# A nanobody meets a four-helix bundle

Our target is a four-helix bundle protein from Bacteroidota.

Target sequence: MNSARNFRKYKVWQDAVDFATLVYEVTSKLPWFEKKGLCDQLQRAAVSISSNIAEGSAKPSDVEFAHFLDHSIGSAFEVETQLLIAKNVKYLTPELYQELLFKLEEIEKQLHGLSNTLRKENS

Starting nanobody: QVQLQESGGGLVQPGSSLRLSCAASGFSFRLYYMHWVRQAPGKGPEWVSIISLFSNRINYATSVKGRFSISRDNPSKTLYLQMNSLRPEDSAVYYCARQFPFVPGSPSVEALDYRGQGTQVTVSS

A model of the two together, with the target as the first chain:
Amino acid sequence: MNSARNFRKYKVWQDAVDFATLVYEVTSKLPWFEKKGLCDQLQRAAVSISSNIAEGSAKPSDVEFAHFLDHSIGSAFEVETQLLIAKNVKYLTPELYQELLFKLEEIEKQLHGLSNTLRKENS
Amino acid sequence: QVQLQESGGGLVQPGSSLRLSCAASGFSFRLYYMHWVRQAPGKGPEWVSIISLFSNRINYATSVKGRFSISRDNPSKTLYLQMNSLRPEDSAVYYCARQFPFVPGSPSVEALDYRGQGTQVTVSS
């Protein structure tokens, strides 16, 4: 049983929303023919990170919330893969790729931390 | 409209500190590498420092390393240069400039994107 949650106060949610907006800014600089290709995939996966945090926070139990955080982690891995592809096809310089990966890995660490906390408190 | 506005300069004694600011507007500040560049009278521009998007890569000209510290605050779209242990040879007009990181390689100091009037730093004996 959980008390009322306010997902807006989770740092990881705030960072994930900010990261998703950053992905929109970055993908706007990619070739126009990727608008419905790699850009669309990156944007959807990035949005899903924050969306799953918010949705999971509404679940009745901490275990259910943690399951939604697993989906956020999965979406983060999708973004990581797609950024690497973007680098390999030269849409991103290696330096810019490393900048984006740095922010994404910070989010991944926070997701793991929150998920672990939720499972410990409910075990 | 893209704007960069430098401030914080002044007349100081050797050994003093100053903190320069560069206020940015009209563009996605966090998508740009940011630089400080200075120009003394009768000299060409001299590169001072660079900071990456999220401050995870920072570099300095040899002449200022250990004395100057670059930082940025992306929410407020502001770039800073903390200058400590100032020397007379640091006297110059200081400019901030942006670099779009989707282009490979490092541009020359003259090819950086300057939009401000600079801020004067004078270190007098």

Numbering runs sequentially along each chain and follows no antibody scheme. All structures and binding effects here are predictions rather than measurements, and could be mistaken.

The nanobody starts with its three binding loops against a largely helical surface. In CDR1, R30 forms salt bridges with target D18 and E25, while L31 rests against E25. In CDR2, S52 hydrogen-bonds to target E99, and F54 lies against target L22, E99, F102 and K103. In CDR3, the nanobody's own F102 meets target V26, K29 and L96. Every replacement is made in the nanobody, on the best design so far.

## Across the binding loops

Problem: What is the expected affinity change for R30I, in CDR1?

Solution: None to speak of. Isoleucine keeps the contact with target L22 but gives up the salt bridges and hydrogen bonds of arginine. Nearby, binder S28 gains a hydrogen bond to target E25 and binder L31 reaches target V26, which may compensate. We keep the starting design.

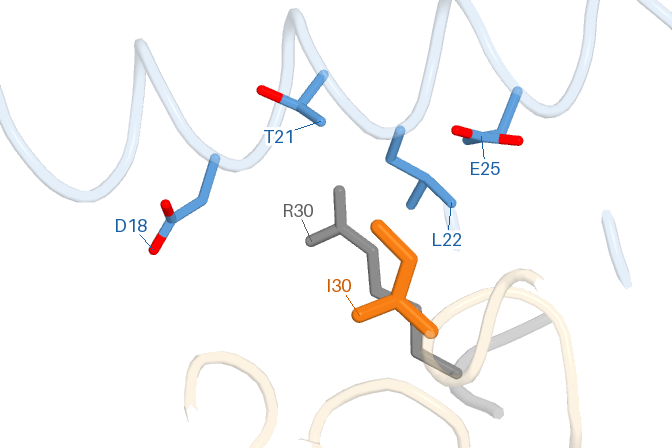
R30I beside target D18, T21, L22 and E25, with the old side chain gray, the new one orange and target residues blue. Each close-up shows one of several predicted models, with close polar atoms joined by dashes; the discussion ignores those that don't recur across predictions.

Problem: Is S52L+P101V, in CDR2 and CDR3, affinity-enhancing, affinity-reducing or neutral?

Solution: Affinity-enhancing, by prediction. Leucine trades serine's hydrogen bond to target E99 for packing against it. Valine preserves proline's contact with target L96 and its backbone hydrogen bond to target T93. Added nonpolar surface may help, though this round cannot separate the replacements. Both carry forward.

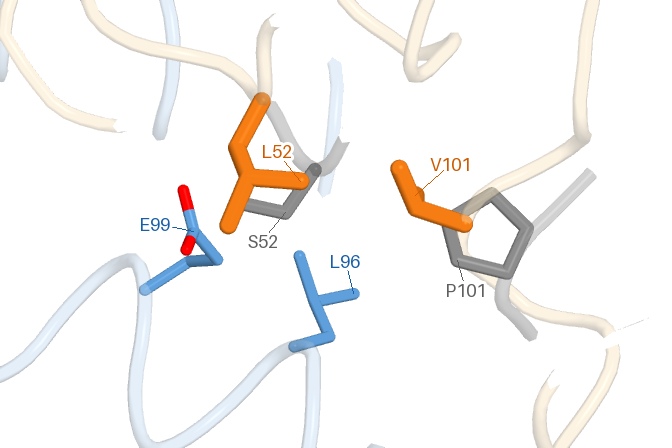
S52L+P101V with target L96 and E99.

Problem: Following V103H, in CDR3, how does the binder compare with the best design so far?

Solution: It is predicted to bind far worse. Valine only grazes target T93, and the variant cannot be placed reliably, so the contacts do not explain the loss. V103 stays.

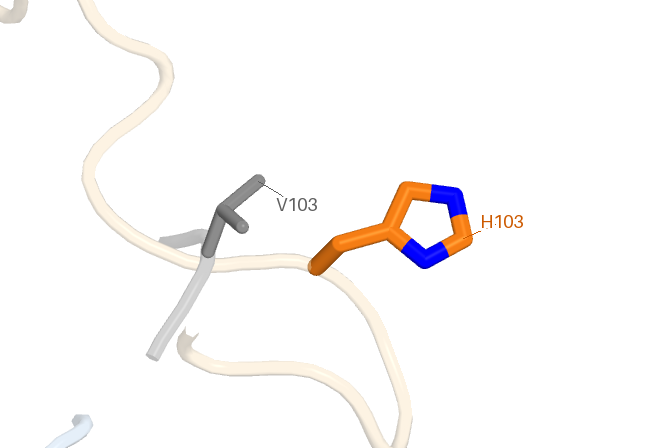
V103H laid onto the earlier design's pose, with no target residue near enough to draw.

Problem: What affinity change should we expect from R57I, in CDR2?

Solution: A predicted decrease. In the best design so far, R57 forms a salt bridge with target E99 and leans on target F102. Isoleucine, shorter and uncharged, scarcely reaches E99, suggesting that charge, length or both matter here. We keep arginine.

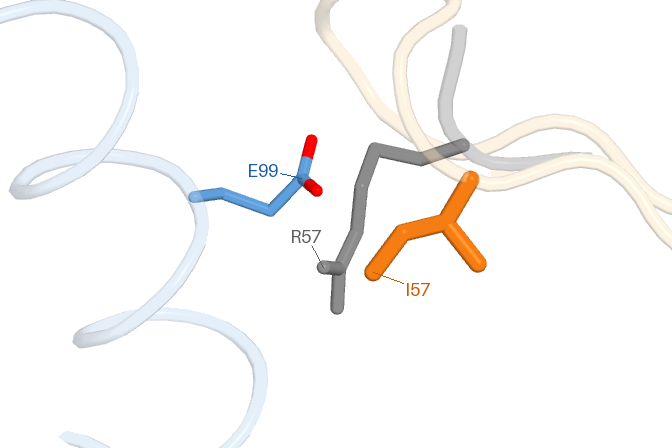
R57I near target E99, with the old binder laid onto the new pose.

## Around CDR1

Problem: How would you classify R30N+R57A, spanning CDR1 and CDR2: enhancing, reducing or neutral?

Solution: Affinity-reducing, as modelled. Asparagine hydrogen-bonds to target E25 but loses the salt bridge to target D18, while alanine makes no lasting contact. Losing R57 is a plausible cause given the previous round, but neither replacement is isolated. Neither is kept.

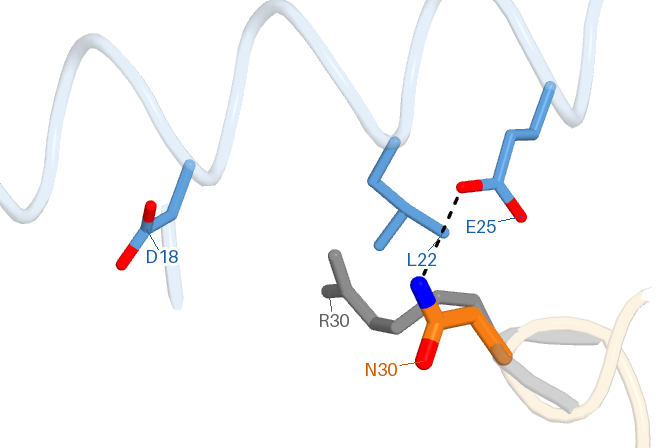
R30N with target D18, L22 and E25.

Problem: With L31N+G105R, in CDR1 and CDR3, how does binding compare with the best design so far?

Solution: It is computed to be far worse. L31 lies against target E25, V26 and K29, and the G105 backbone hydrogen-bonds to target E95. The variant has no dependable placement. Lost nonpolar packing or arginine's bulk could be responsible, and we drop both replacements.

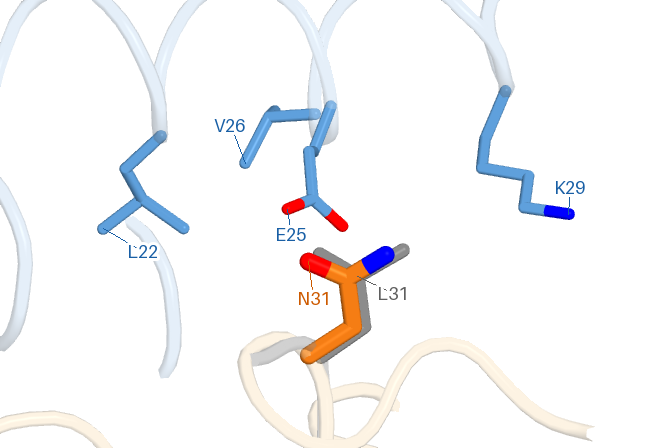
L31N laid onto the earlier design's pose, beside target L22, E25, V26 and K29.

Problem: What is the expected affinity change for L31E alone?

Solution: A large predicted decrease, again without a trustworthy pose. Glutamate would put a negative charge near target E25 and nonpolar V26. Together with the previous round, this suggests a preference for a hydrophobic side chain. L31 remains.

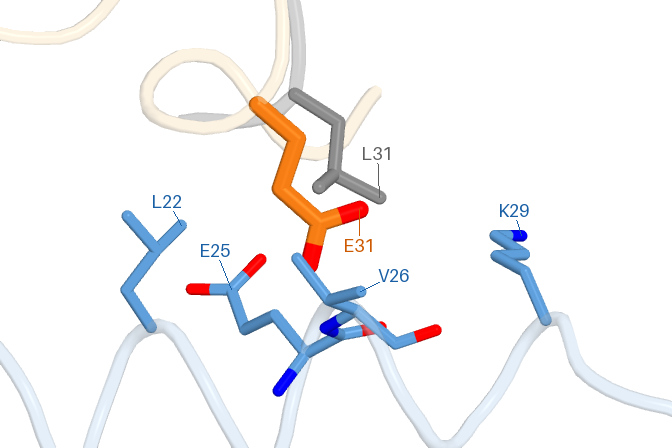
L31E laid onto the earlier design's pose, beside target L22, E25, V26 and K29.

Problem: Does R30L enhance affinity, reduce it or leave it alone?

Solution: It enhances predicted affinity, and we carry it forward. Leucine gives up the salt bridge to target D18 and only brushes target L22, so its own contacts hardly explain the gain. Elsewhere, binder Y33 gains a hydrogen bond to the backbone of target L96, while binder L53 and F54 gain contacts with target E99. Perhaps the nanobody settles more favorably. Since isoleucine is neutral in the starting design, hydrophobicity alone seems no guarantee.

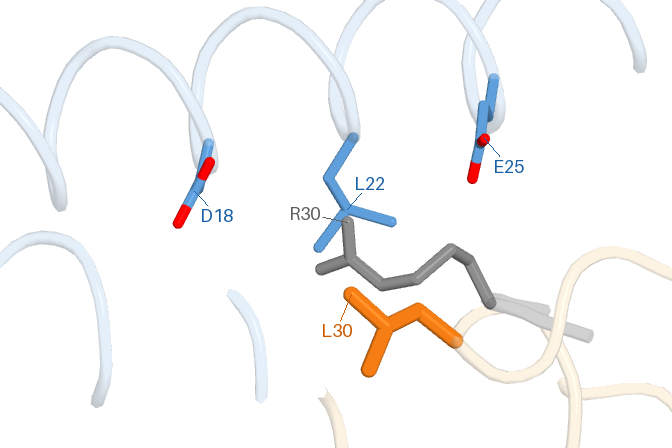
R30L with target D18, L22 and E25.

## Around target L96 and E99

Problem: Following F102Y, in CDR3, how does the binder compare with the best design so far?

Solution: It is predicted to bind far worse. Phenylalanine nestles among target V26, K29, L30 and L96. Tyrosine hydrogen-bonds to the backbone of target V26 but loses packing against target V26 and L30, and some CDR2 contacts with target E99 disappear. This mostly nonpolar site apparently accommodates a hydroxyl poorly, even when it finds a partner. Phenylalanine stays.

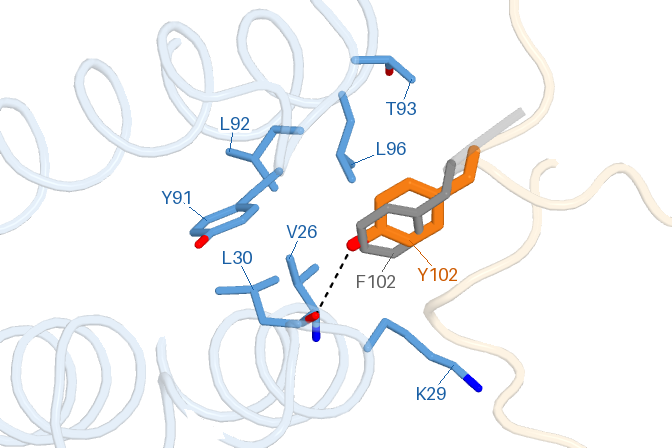
F102Y among target V26, K29, L30, Y91, L92, T93 and L96.

Problem: What affinity change do you expect for S55G+V101D, in CDR2 and CDR3?

Solution: A large computed decrease. S55 hydrogen-bonds to target E99 through backbone and side chain and touches target F102, while V101 rests on target L96. The variant finds no convincing pose. Glycine removes a hydroxyl and aspartate brings charge to a nonpolar contact, so either could hurt. We keep neither.

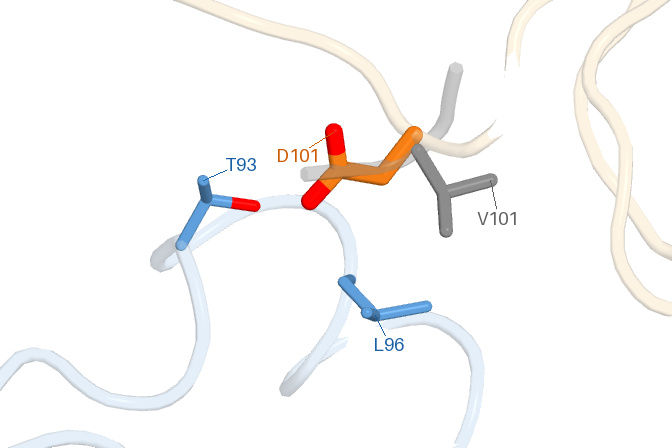
V101D with target T93 and L96.

Problem: Classify L52S, which returns this CDR2 position to serine: enhancing, reducing or neutral?

Solution: Affinity-reducing, by prediction. Serine recovers its hydrogen bond to target E99 at the expense of leucine's packing, and binder Y33 loses its bond to the target L96 backbone. This round isolates position 52 and suggests that leucine contributes to the gain from S52L+P101V. L52 stays.

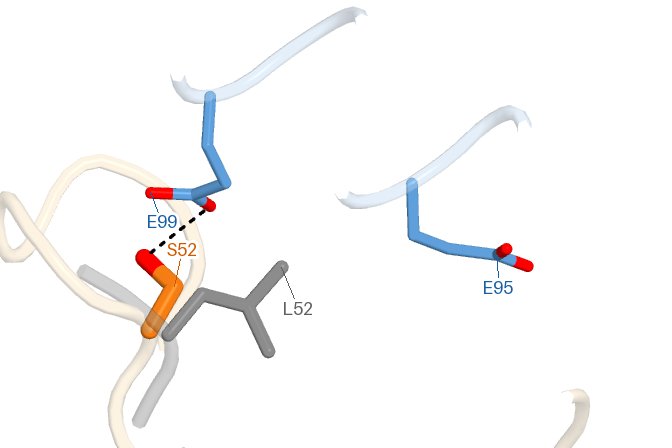
L52S with target E95 and E99.

Problem: After Y33R, in CDR1, how does the binder stand against the best design so far?

Solution: It is modelled to bind worse. Arginine exchanges tyrosine's hydrogen bond to the target L96 backbone for packing and a salt bridge with target E99. Meanwhile, binder L53 and F54 lose contacts with E99, and F54 leaves target F102. The new charge pair may come at the cost of CDR2's fit, and we retain tyrosine.

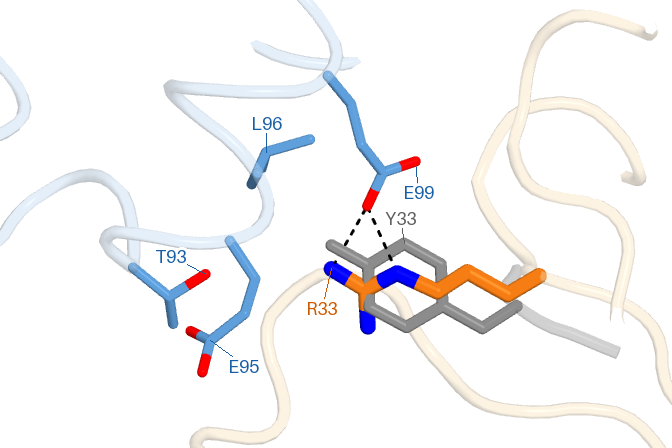
Y33R with target T93, E95, L96 and E99.

## CDR3 and the wider interface

Problem: What is the expected affinity change for F102L, in CDR3?

Solution: A predicted decrease. Leucine holds on to target K29 and L96 and reaches L92, but loses target V26 and L30. Taken with the tyrosine result, this suggests that the site prefers a side chain both large and nonpolar. We keep phenylalanine.

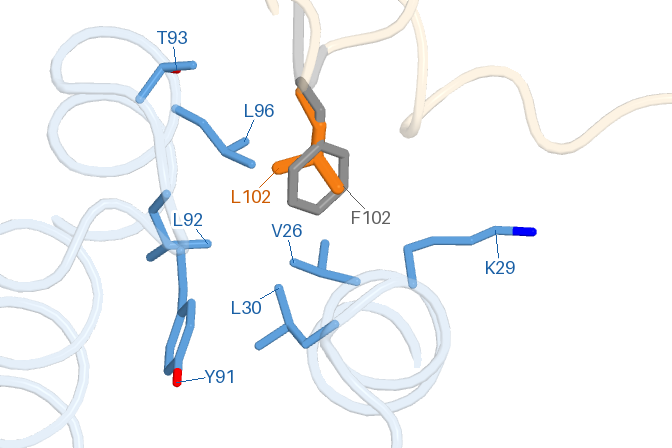
F102L among target V26, K29, L30, Y91, L92, T93 and L96.

Problem: Is G105P, also in CDR3, affinity-enhancing, affinity-reducing or neutral?

Solution: Affinity-enhancing, as computed. Glycine only skims target E95, whereas proline sits against it. Proline also restricts the backbone, which may steady the loop in its bound shape. The replacement carries forward.

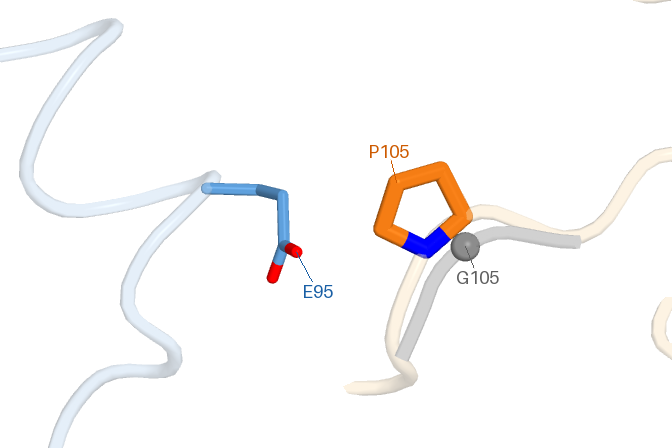
G105P with target E95.

Problem: Following S28N+F54E, in CDR1 and CDR2, how does the binder compare with the best design so far?

Solution: It is expected to bind far worse. S28 hydrogen-bonds to target E25, and F54 spans target L22, E99, F102 and K103. The variant cannot be positioned with confidence. Swapping a broad ring for a negative charge beside target E99 looks costly, but S28N may contribute too. Neither is kept.

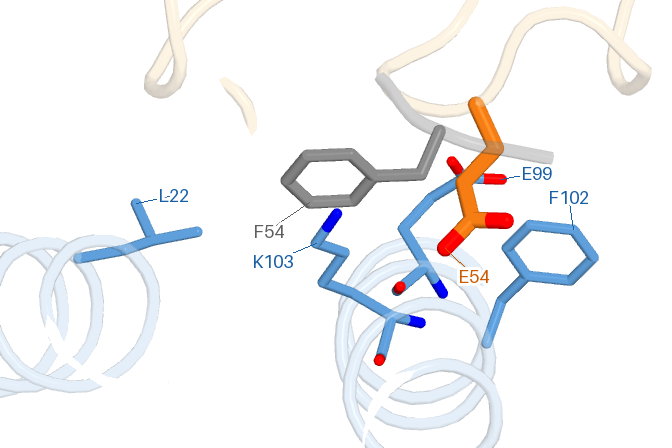
F54E laid onto the earlier design's pose, beside target L22, E99, F102 and K103.

## The whole interface

The best design overall carries R30L+S52L+P101V+G105P and is predicted to bind far better than the start, with a confidently modelled interface.

Final sequence: QVQLQESGGGLVQPGSSLRLSCAASGFSFLLYYMHWVRQAPGKGPEWVSIILLFSNRINYATSVKGRFSISRDNPSKTLYLQMNSLRPEDSAVYYCARQFVFVPPSPSVEALDYRGQGTQVTVSS

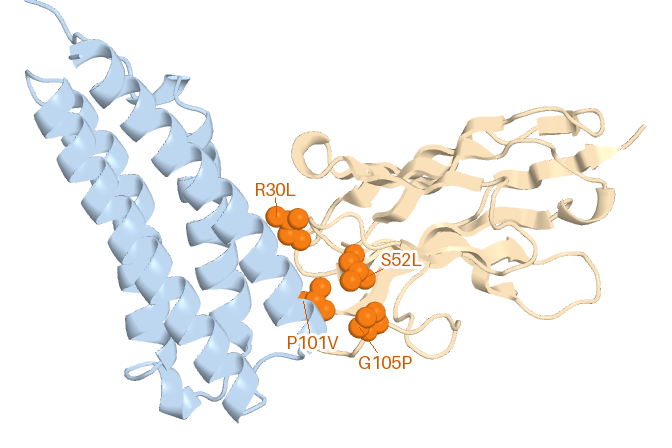
The final complex, with the target pale blue, the binder pale orange and side chains that differ from the start as orange spheres.

So what does this target want? The predictions favor nonpolar packing: binder F102 among target V26, K29, L30, L92 and L96, with binder L31 against target E25 and V26. Around target E99, they favor leucine at binder position 52 and a long, positive arginine at 57, with tyrosine at 33 bonding to the nearby target backbone. They also favor leucine at binder position 30 and proline at 105. Binder F54, S55 and V101 appear to suit their places, though the evidence comes only from paired replacements.

The predictions argue against putting charge into the nonpolar contacts, shrinking binder F102 or adding a hydroxyl to it, and placing histidine at binder position 103. They also caution against gaining a hydrogen bond or salt bridge at the expense of the packing around it.